A binder to this site has to cover exposed nonpolar side chains while accommodating the charged ones, several of them glutamates, that lie around and between them. The target is a carboxymuconolactone decarboxylase family protein from Xanthobacter, and the site is mostly helical. All structures and effects on binding here are computed estimates, presumably reasonable but never measured.

Target sequence: MGKAVSRSDPFNAPIQKMLAEHIWEDVWSRSELSPKLRSIVVIAFLIALDKPEELALHLRAALGNGCSVEELREVMIQAIAYCGAPTALAAIRVSNSVLRSEIVAMREQG

Starting antibody Fv: VH: QVQLVQSGAEVKKPGSSVKVSCKASGGSSKSALLVFSWVRQAPGQGLEWMGGINANNGKTNYAQKFQGRVTITADESTSTAYMELSSLRSEDTAVYYCARLRFPFYIAVWGQGTTVTVSS VL: DIQMTQSPSSVSTSVGDRVTITCRASQDIHMFLAWYQQKPGKAPKLLIYDAKKLESGVPSRFSGSGSGTDFTLTISTLQPEDFATYYCQQNYNFIYTFGGGTKVDIK

Backbone model:
């Protein structure tokens, strides 16, 4: 049988399929932890691992899963204590960029 | 392998309403991540995003153009989303697509489309 | 709502040509942009997500680039099956607006 045959990319296509089937369908569909809580967990991992591009994606996804901007701020504050200030500040810079619309809306309401 | 199956074609009179259903099937039966969008396309025209719903929490978003005329609902137990468009006009004649969003909320699965014709 | 402006609205071209389609957002949407292909009578098909990432099964002649407000879809060597209409869509906010479309026709 060997490696899976792909019509356009035989190396990456099986990897992409496994990620889609196991990360997005199997893990995120599990009901014991809500999508909101799963988003917070993933964001914490991405802060600690210093993954800014993936962090930007998951910050927006977290809003869609029911996190508030205030809750995401609290995750950043928590990260100062447990990941150290330089790592947390890098994550805060990503947040200020990708959550800018929501942060501006907070100021205009208040 | 998630599939979306929409309800059949409809012919409606101006001023009436239409309700289109979209049932998700396949994949994990316990999937809690069902986020739907509704997109329409009038004959010869482009795609027009109408609105969406997160079936896990019932939250809806609507494009400004459709606010007040469209209602999107979902039944989590049957994995079915619904779109109701009221006060129909001839310019509402279009194919209506449901679509399931996948992380990070891009449309990856489309239904077959439902043709709605509004004529006197 | 974030407006997405696509250009050109149509292009007449030949198999083997390089085709470039642009999309401009009315505000910064970072990388939160997708590209779709639609053939007549069919539902759209996702090509590119997160501005530059190819959906599984999409040929490598398709590429996406850009961030912020200006985005580009490129077909490096057009094939007969690529004659279609292409749409961009932002997924930054929760009002997922489409561009107006670009029809790629045979010359």
């Amino acid at each position: 049988m060997g490696k899976a045959v792909s019509r356009s990319d035989p190396f990456n296509a099986p990897i992409q399929k496994m990620l889609a089937e196991h990360i997005w369908e199997d893990v995120w569909s599990r009901s014991e932890l809500s999508p909101k809580l799963r988003s917070i967990v993933v964001i914490a991992f991405l802060i600690a691992l210093d993954k800014p591009e993936e962090l930007a994606l998951h910050l927006r996804a977290a809003l869609g899963n029911g996190c508030s901007v205030e809750e995401l701020r609290e995750v950043m504050i928590q990260a100062i204590a447990y990941c150290g200030a330089p790592t947390a500040l890098a994550a805060i810079r990503v947040s200020n960029s990708v959550l800018r619309s929501e942060i501006v809306a907070m100021r205009e309401q208040g | 392998q998630v599939q979306l199956v929409q309800s059949g074609a409809e012919v409606k009179k101006p001023g009436s309403s239409v309700k289109v259903s979209c049932k998700a099937s396949g994949g994990s039966s316990k999937s809690a991540l069902l986020v739907f969008s509704w997109v329409r396309q009038a004959p010869g025209q482009g795609l027009e995003w109408m609105g969406g719903i997160n079936a896990n929490n019932g939250k809806t978003n609507y494009a400004q153009k459709f606010q007040g005329r469209v209602t999107i609902t979902a039944d989590e137990s049957t994995s079915t989303a619904y779109m109701e468009l009221s006060s129909l006009r001839s310019e509402d004649t279009a194919v209506y697509y449901c679509a399931r969003l996948r992380f990070p909320f891009y449309i990856a699965v489309w239904g077959q489309g439902t043709t709605v014709t509004v004529s006197s | 709502d974030i407006q997405m402006t696509q250009s050109p609205s149509s292009v007449s071209t030949s198999v083997g040509d390089r085709v470039t389609i642009t999309c401009r957002a009315s505000q910064d949407i970072h990388m939160f942009l997708a590209w779709y292909q639609q053939k007549p009578g069919k539902a759209p098909k996702l090509l590119i997500y997160d501005a530059k990432k190819l959906e599984s099964g999409v040929p490598s002649r398709f590429s996406g680039s850009g961030s912020g407000t200006d985005f580009t879809l490129t077909i490096s060597t057009l094939q007969p099956e690529d004659f279609a209409t292409y749409y961009c869509q932002q997924n930054y906010n929760f009002i997922y607006t489409f561009g107006g479309g670009t029809k790629v026709d045979i010359k």

Numbering is sequential along each chain. At the start, heavy F103, heavy F105, light F32 and light F94 lie along the target helix running from L57 to G64, and heavy R100 forms a salt bridge with target E25. Each variant is made from, and compared with, the best design so far, called the baseline.

## Variant 1: light D50->Y

Light D50, in CDR-L2, rests against target L57. Its replacement with tyrosine is predicted to strengthen binding and enters the baseline. The tyrosine lies against target E53 and L57 and hydrogen-bonds to their backbones. The pose shifts, and light K52 and K53 gain salt bridges with target E53 and E54, respectively. A neutral ring probably suits a leucine bordered by acids better than a carboxylate does.

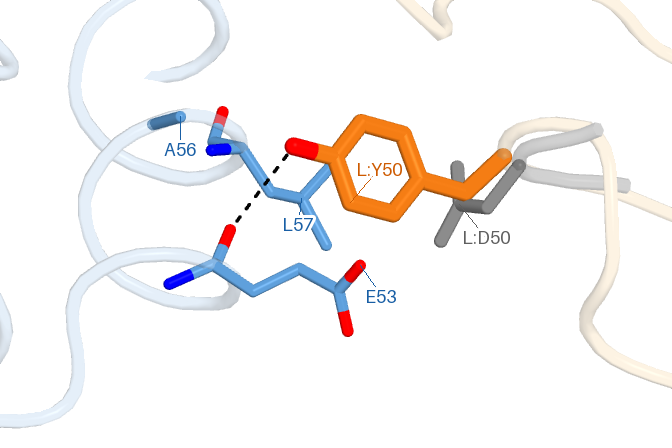
Light D50->Y beside target E53, A56 and L57, with the old side chain gray, the new one orange and target residues blue. In every panel, a dashed line is a polar contact in that particular model; the text follows the consensus of the predictions, so the two can differ.

## Variant 2: light N93->E

Light N93, in CDR-L3, only grazes target R60. The variant scores level with the baseline and is not kept. Glutamate makes equally marginal contact, so an opposite charge nearby does not guarantee a salt bridge.

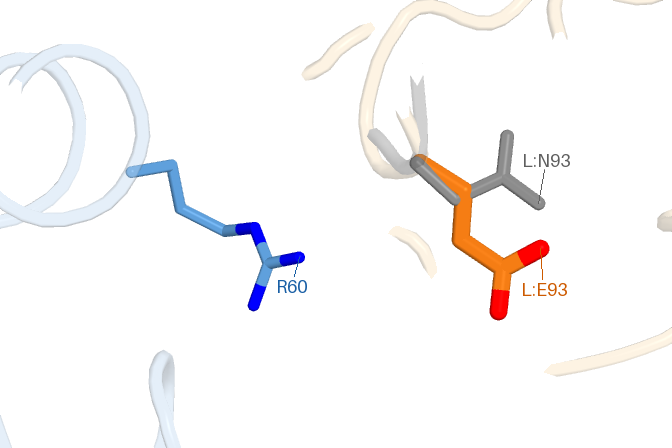
Light N93->E near target R60.

## Variant 3: heavy L33->N + light Y92->G

Heavy L33 touches target W28 and P35, while light Y92 leans on target R60 and hydrogen-bonds to it through its own backbone. This variant is expected to be a weaker binder and is dropped. Glycine keeps the backbone bond without the packing, and asparagine hardly reaches target W28. Lost nonpolar contact at either position could be responsible.

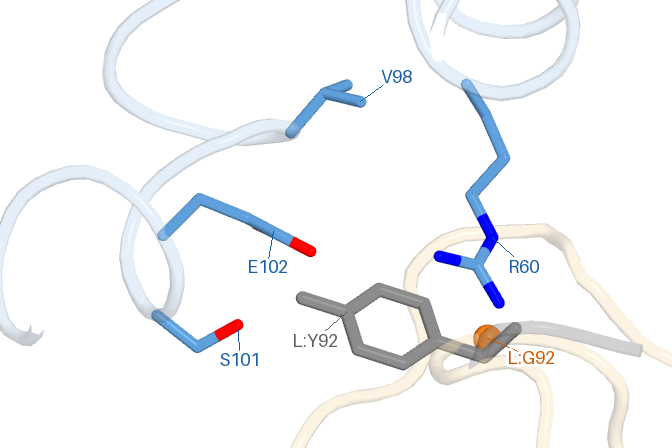
Light Y92->G with target R60, V98, S101 and E102.

## Variant 4: heavy R100->N + light F94->D

Heavy R100 pairs with target E25, and light F94 covers target L63 and G64. Together the replacements score far below the baseline, which stands. Neither new residue holds a contact, and the pose moves. The likely cost is losing a salt bridge and a hydrophobic contact at once, though their shares cannot be separated.

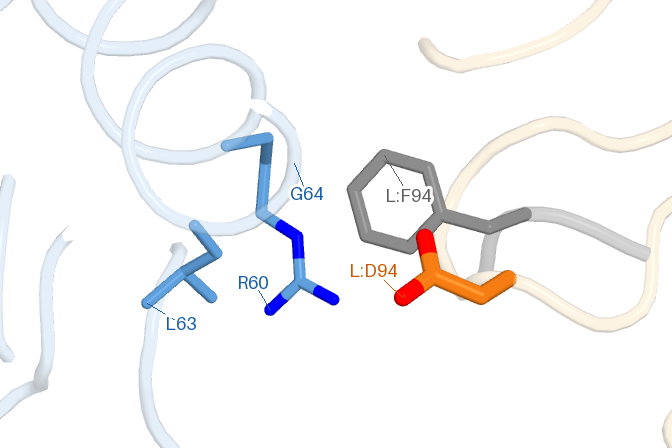
Light F94->D with target R60, L63 and G64.

## Variant 5: heavy R100->Q + light F94->Y

The same contacts are involved, heavy R100 with target E25 and light F94 with target L63 and G64. This pair is predicted to weaken binding and is set aside. Tyrosine preserves the ring contacts and adds a hydrogen bond to the backbone of target G64. Glutamine does not hold target E25, but heavy R102 takes up a salt bridge there in a shifted pose. The retained ring and the substitute arginine may explain why the loss is smaller than in variant 4.

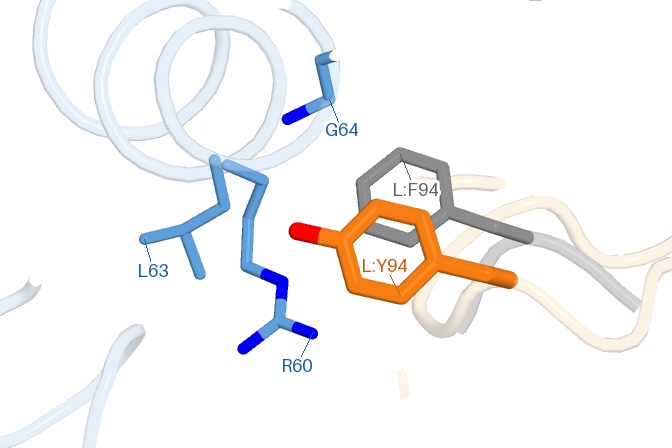
Light F94->Y with target R60, L63 and G64.

## Variant 6: heavy S28->R + light K53->N

Heavy S28 hydrogen-bonds to target E25, and light K53 pairs with target E54. Predicted binding is about the same, so the baseline stays. The arginine forms a salt bridge with target D26 and a hydrogen bond to the backbone of target E21, while the asparagine lets go of target E54. A gain and a loss may be cancelling.

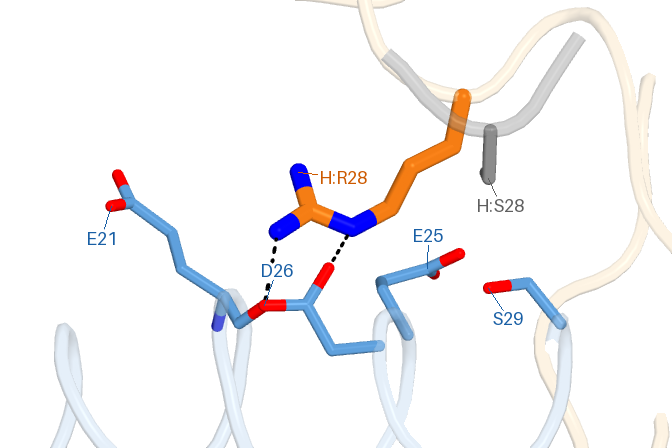
Heavy S28->R among target E21, E25, D26 and S29.

## Variant 7: heavy F103->N

Heavy F103, in CDR-H3, sits against target W28, H58 and A61. With asparagine there, the design scores about even with the baseline and is not adopted. The smaller residue still touches target W28 and adds a hydrogen bond to target N65, which perhaps offsets the lost ring contacts.

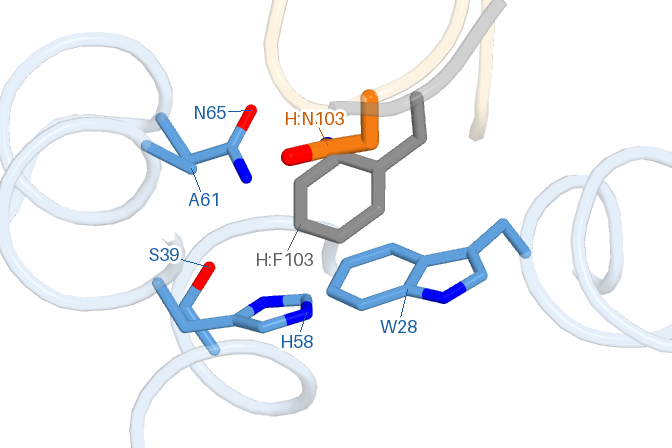
Heavy F103->N with target W28, H58, A61 and N65.

## Variant 8: light D28->E + light Y92->F

Light D28 has no lasting contact with the target, whereas light Y92 meets target R60 with both side chain and backbone. The variant is expected to be a stronger binder, and both replacements are carried forward. Phenylalanine keeps the same contacts, glutamate makes none, and light H30 loses a hydrogen bond to target S97. The contacts do not explain the gain, and neither replacement can be credited alone.

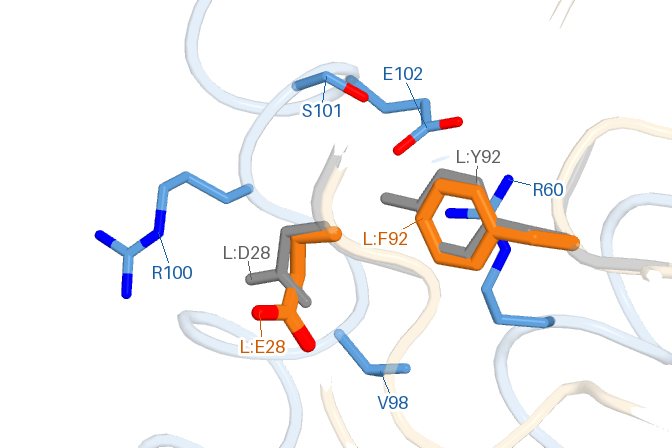
Light D28->E + light Y92->F with target R60, V98, R100, S101 and E102.

## Variant 9: heavy S31->D + light Y50->S

Heavy S31 touches target S29, and light Y50 engages target E53 and L57. The result scores far below the baseline and is discarded. Aspartate keeps the contact with target S29, but serine only brushes target L57. The pose shifts, and light K52 loses its salt bridge to target E53. Removing the tyrosine is the likelier cause, although an added acid near the target's own acids may contribute.

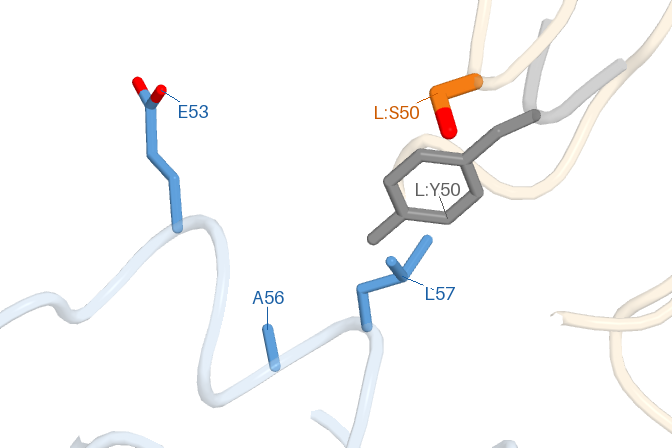
Light Y50->S with target E53, A56 and L57.

## Variant 10: light F32->D + light S56->H

Light F32 spans target L57, R60 and V98, and light S56 hydrogen-bonds to target E21. These replacements are predicted to weaken binding, and neither is kept. Aspartate retains only target R60, while histidine lies against target Q16, K17 and A20. Uncovering the leucine and valine probably costs more than any new contact returns.

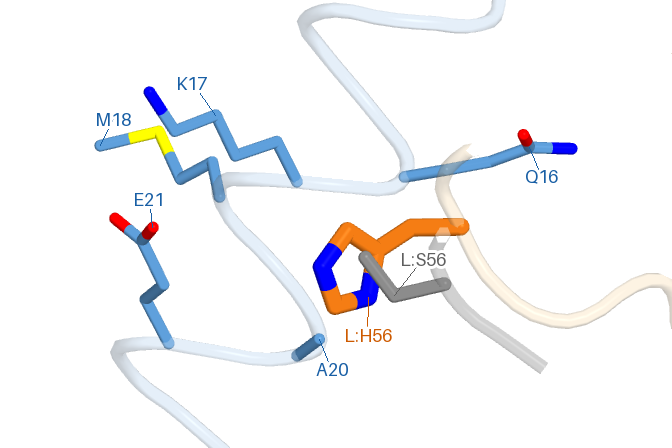
Light S56->H with target Q16, K17, A20 and E21.

## Variant 11: heavy A32->W + light M31->G

Heavy A32 touches target S31 and shares a backbone-to-backbone hydrogen bond with target S29, while light M31 rests on target E53. The variant is expected to be a weaker binder, leaving the baseline in place. Both positions lose their contacts, and the salt bridge from light K52 to target E53 goes too. Tryptophan may be too bulky for so close a backbone approach, and glycine has no side chain to offer.

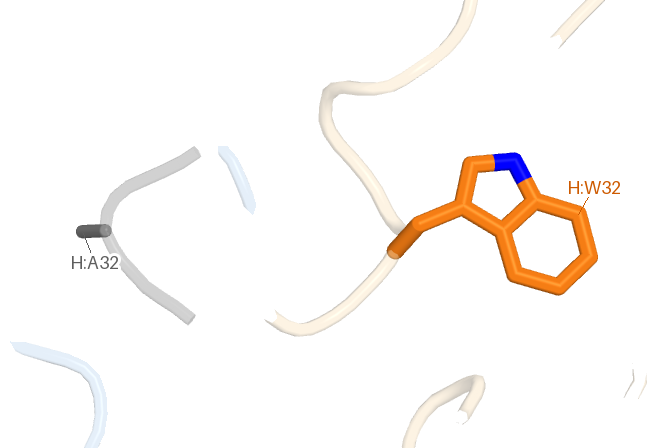
Heavy A32->W, with the old binder laid onto the new pose and no target residue near enough to draw.

## Variant 12: light Y49->V + light F92->M

Light Y49 is a framework residue without a stable target contact, and light F92 lies against target R60. The pair is predicted to weaken binding greatly and is rejected. Methionine keeps the contacts with target R60, yet the pose changes and light Y50 loses hold of target E53. Light Y49 may brace its neighbor, though an effect of the methionine cannot be excluded.

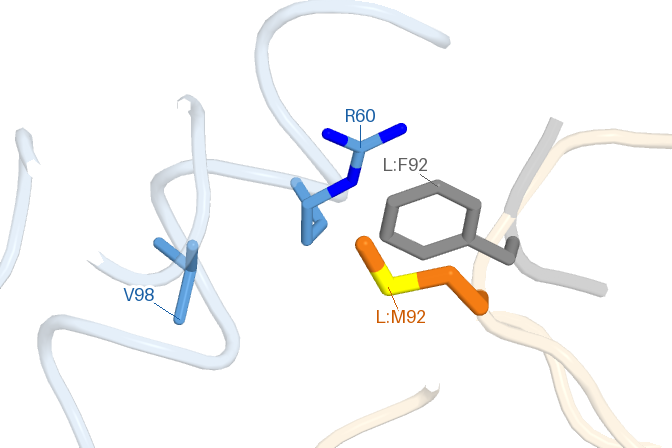
Light F92->M with target R60 and V98.

## Variant 13: light H30->Y + light Y50->V

Light H30 touches target S97 and V98 and bonds to the former's backbone, while light Y50 holds target E53 and L57. This combination scores far below the baseline and goes no further. The new tyrosine reproduces the histidine's contacts, but valine scarcely reaches target L57. The pose moves, and light K53 parts from target E54. The loss probably stems from light position 50, where hydrophobicity alone seems insufficient.

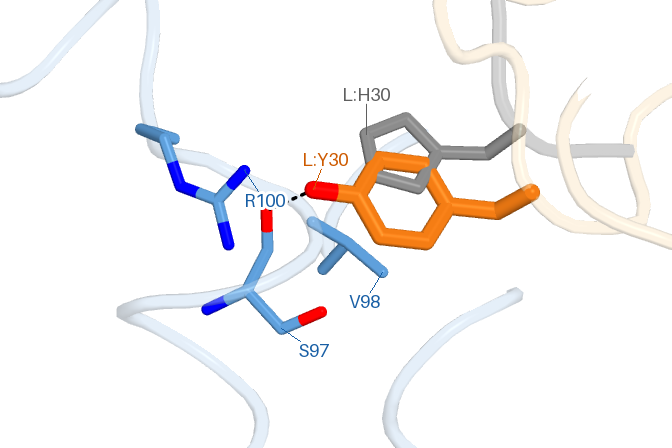
Light H30->Y with target S97, V98 and R100.

## Variant 14: heavy I107->M + light E55->Y

Neither heavy I107, in CDR-H3, nor light E55, in CDR-L2, is in consistent contact with the target. The variant scores above the baseline and takes its place. Tyrosine settles on target A20, while methinine-bearing heavy position 107 stays out of contact. Light Y49 also gains a hydrogen bond to target W24, and heavy R102 a salt bridge with target E25. Trading an acid for a ring beside this acidic helix plausibly helps, but the methionine could act indirectly.

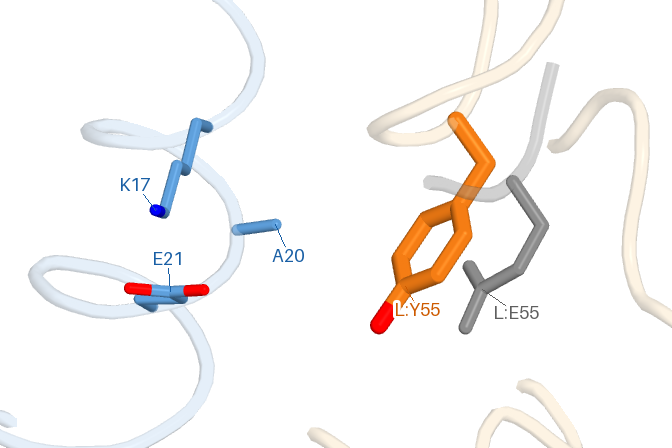
Light E55->Y with target K17, A20 and E21.

## Variant 15: light Y50->S + light Y55->I

Light Y50 contacts target E53 and L57, and light Y55 covers target A20. The design is expected to be a much weaker binder and is not retained. Serine only skims target L57, isoleucine finds no stable partner, and heavy F103 and P104 come away from target W24. Both rings may matter, but every variant that removes light Y50 shows a large predicted loss, whatever accompanies it.

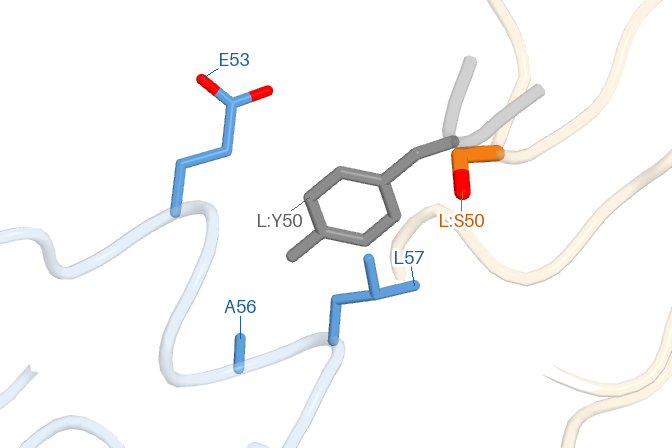
Light Y50->S beside target E53, A56 and L57.

## Variant 16: heavy S28->G + light S56->N

Heavy S28 hydrogen-bonds to target E25, and light S56 lies at the fringe of target Q16, K17 and A20. Predicted binding is essentially unchanged, and the baseline holds. Asparagine gains contact with target A20, glycine gives up the bond to target E25, and light Y49 loses its bond to target W24. These exchanges appear either minor or balanced.

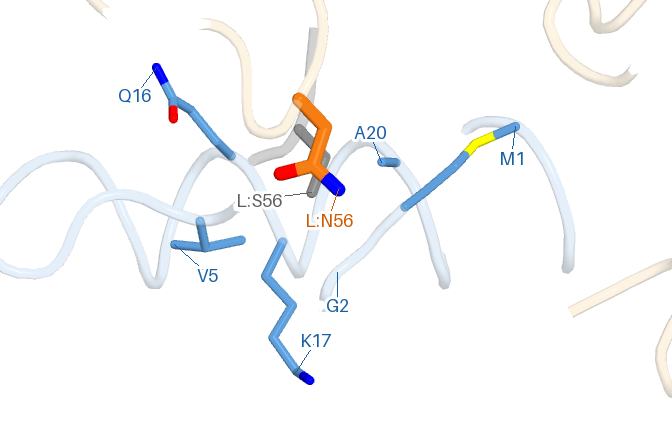
Light S56->N with target Q16, K17 and A20, and the target's N-terminal M1, G2 and V5.

## The resulting design and what the target favors

The best design is variant 14, which scores far above the start and carries heavy I107->M + light D28->E + light D50->Y + light E55->Y + light Y92->F. Its interface is predicted with confidence.

Final sequence: VH: QVQLVQSGAEVKKPGSSVKVSCKASGGSSKSALLVFSWVRQAPGQGLEWMGGINANNGKTNYAQKFQGRVTITADESTSTAYMELSSLRSEDTAVYYCARLRFPFYMAVWGQGTTVTVSS VL: DIQMTQSPSSVSTSVGDRVTITCRASQEIHMFLAWYQQKPGKAPKLLIYYAKKLYSGVPSRFSGSGSGTDFTLTISTLQPEDFATYYCQQNFNFIYTFGGGTKVDIK

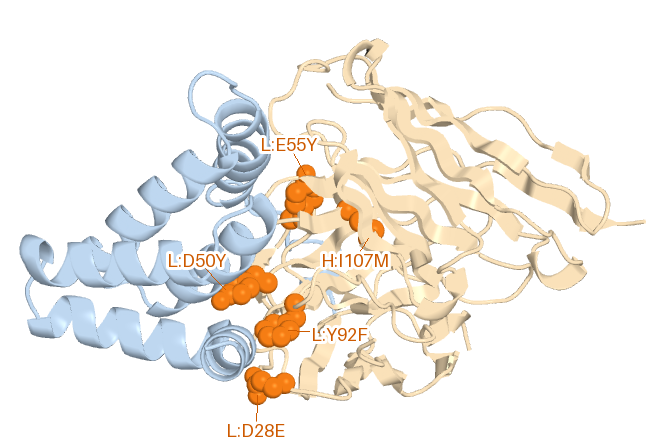
The whole final complex, with the target pale blue, the binder pale orange and side chains that differ from the start as orange spheres.

The predictions most clearly favor tyrosine at light 50, where it covers target L57 and bonds to the helix backbone. It is the only gain traced to a single replacement, and designs with aspartate, serine or valine there all fare worse. Paired replacements, which are less conclusive, support aromatic rings at light 32 over target L57 and V98, at light 92 against target R60, at light 94 over target L63 and G64, and at light 55 on target A20. They also support keeping framework light Y49.

Around these rings, the predictions favor positive charge facing the target's acids, notably heavy R100 at target E25 and light K52 at target E53, and probably a small residue at heavy 32 beside target S29. Heavy 28, heavy 103, light 53 and light 93 appear to tolerate the replacements tried, as light 56 does asparagine. The changes to avoid are shrinking the light chain's interface rings, putting carboxylates over nonpolar patches, and adding bulk where the two backbones meet.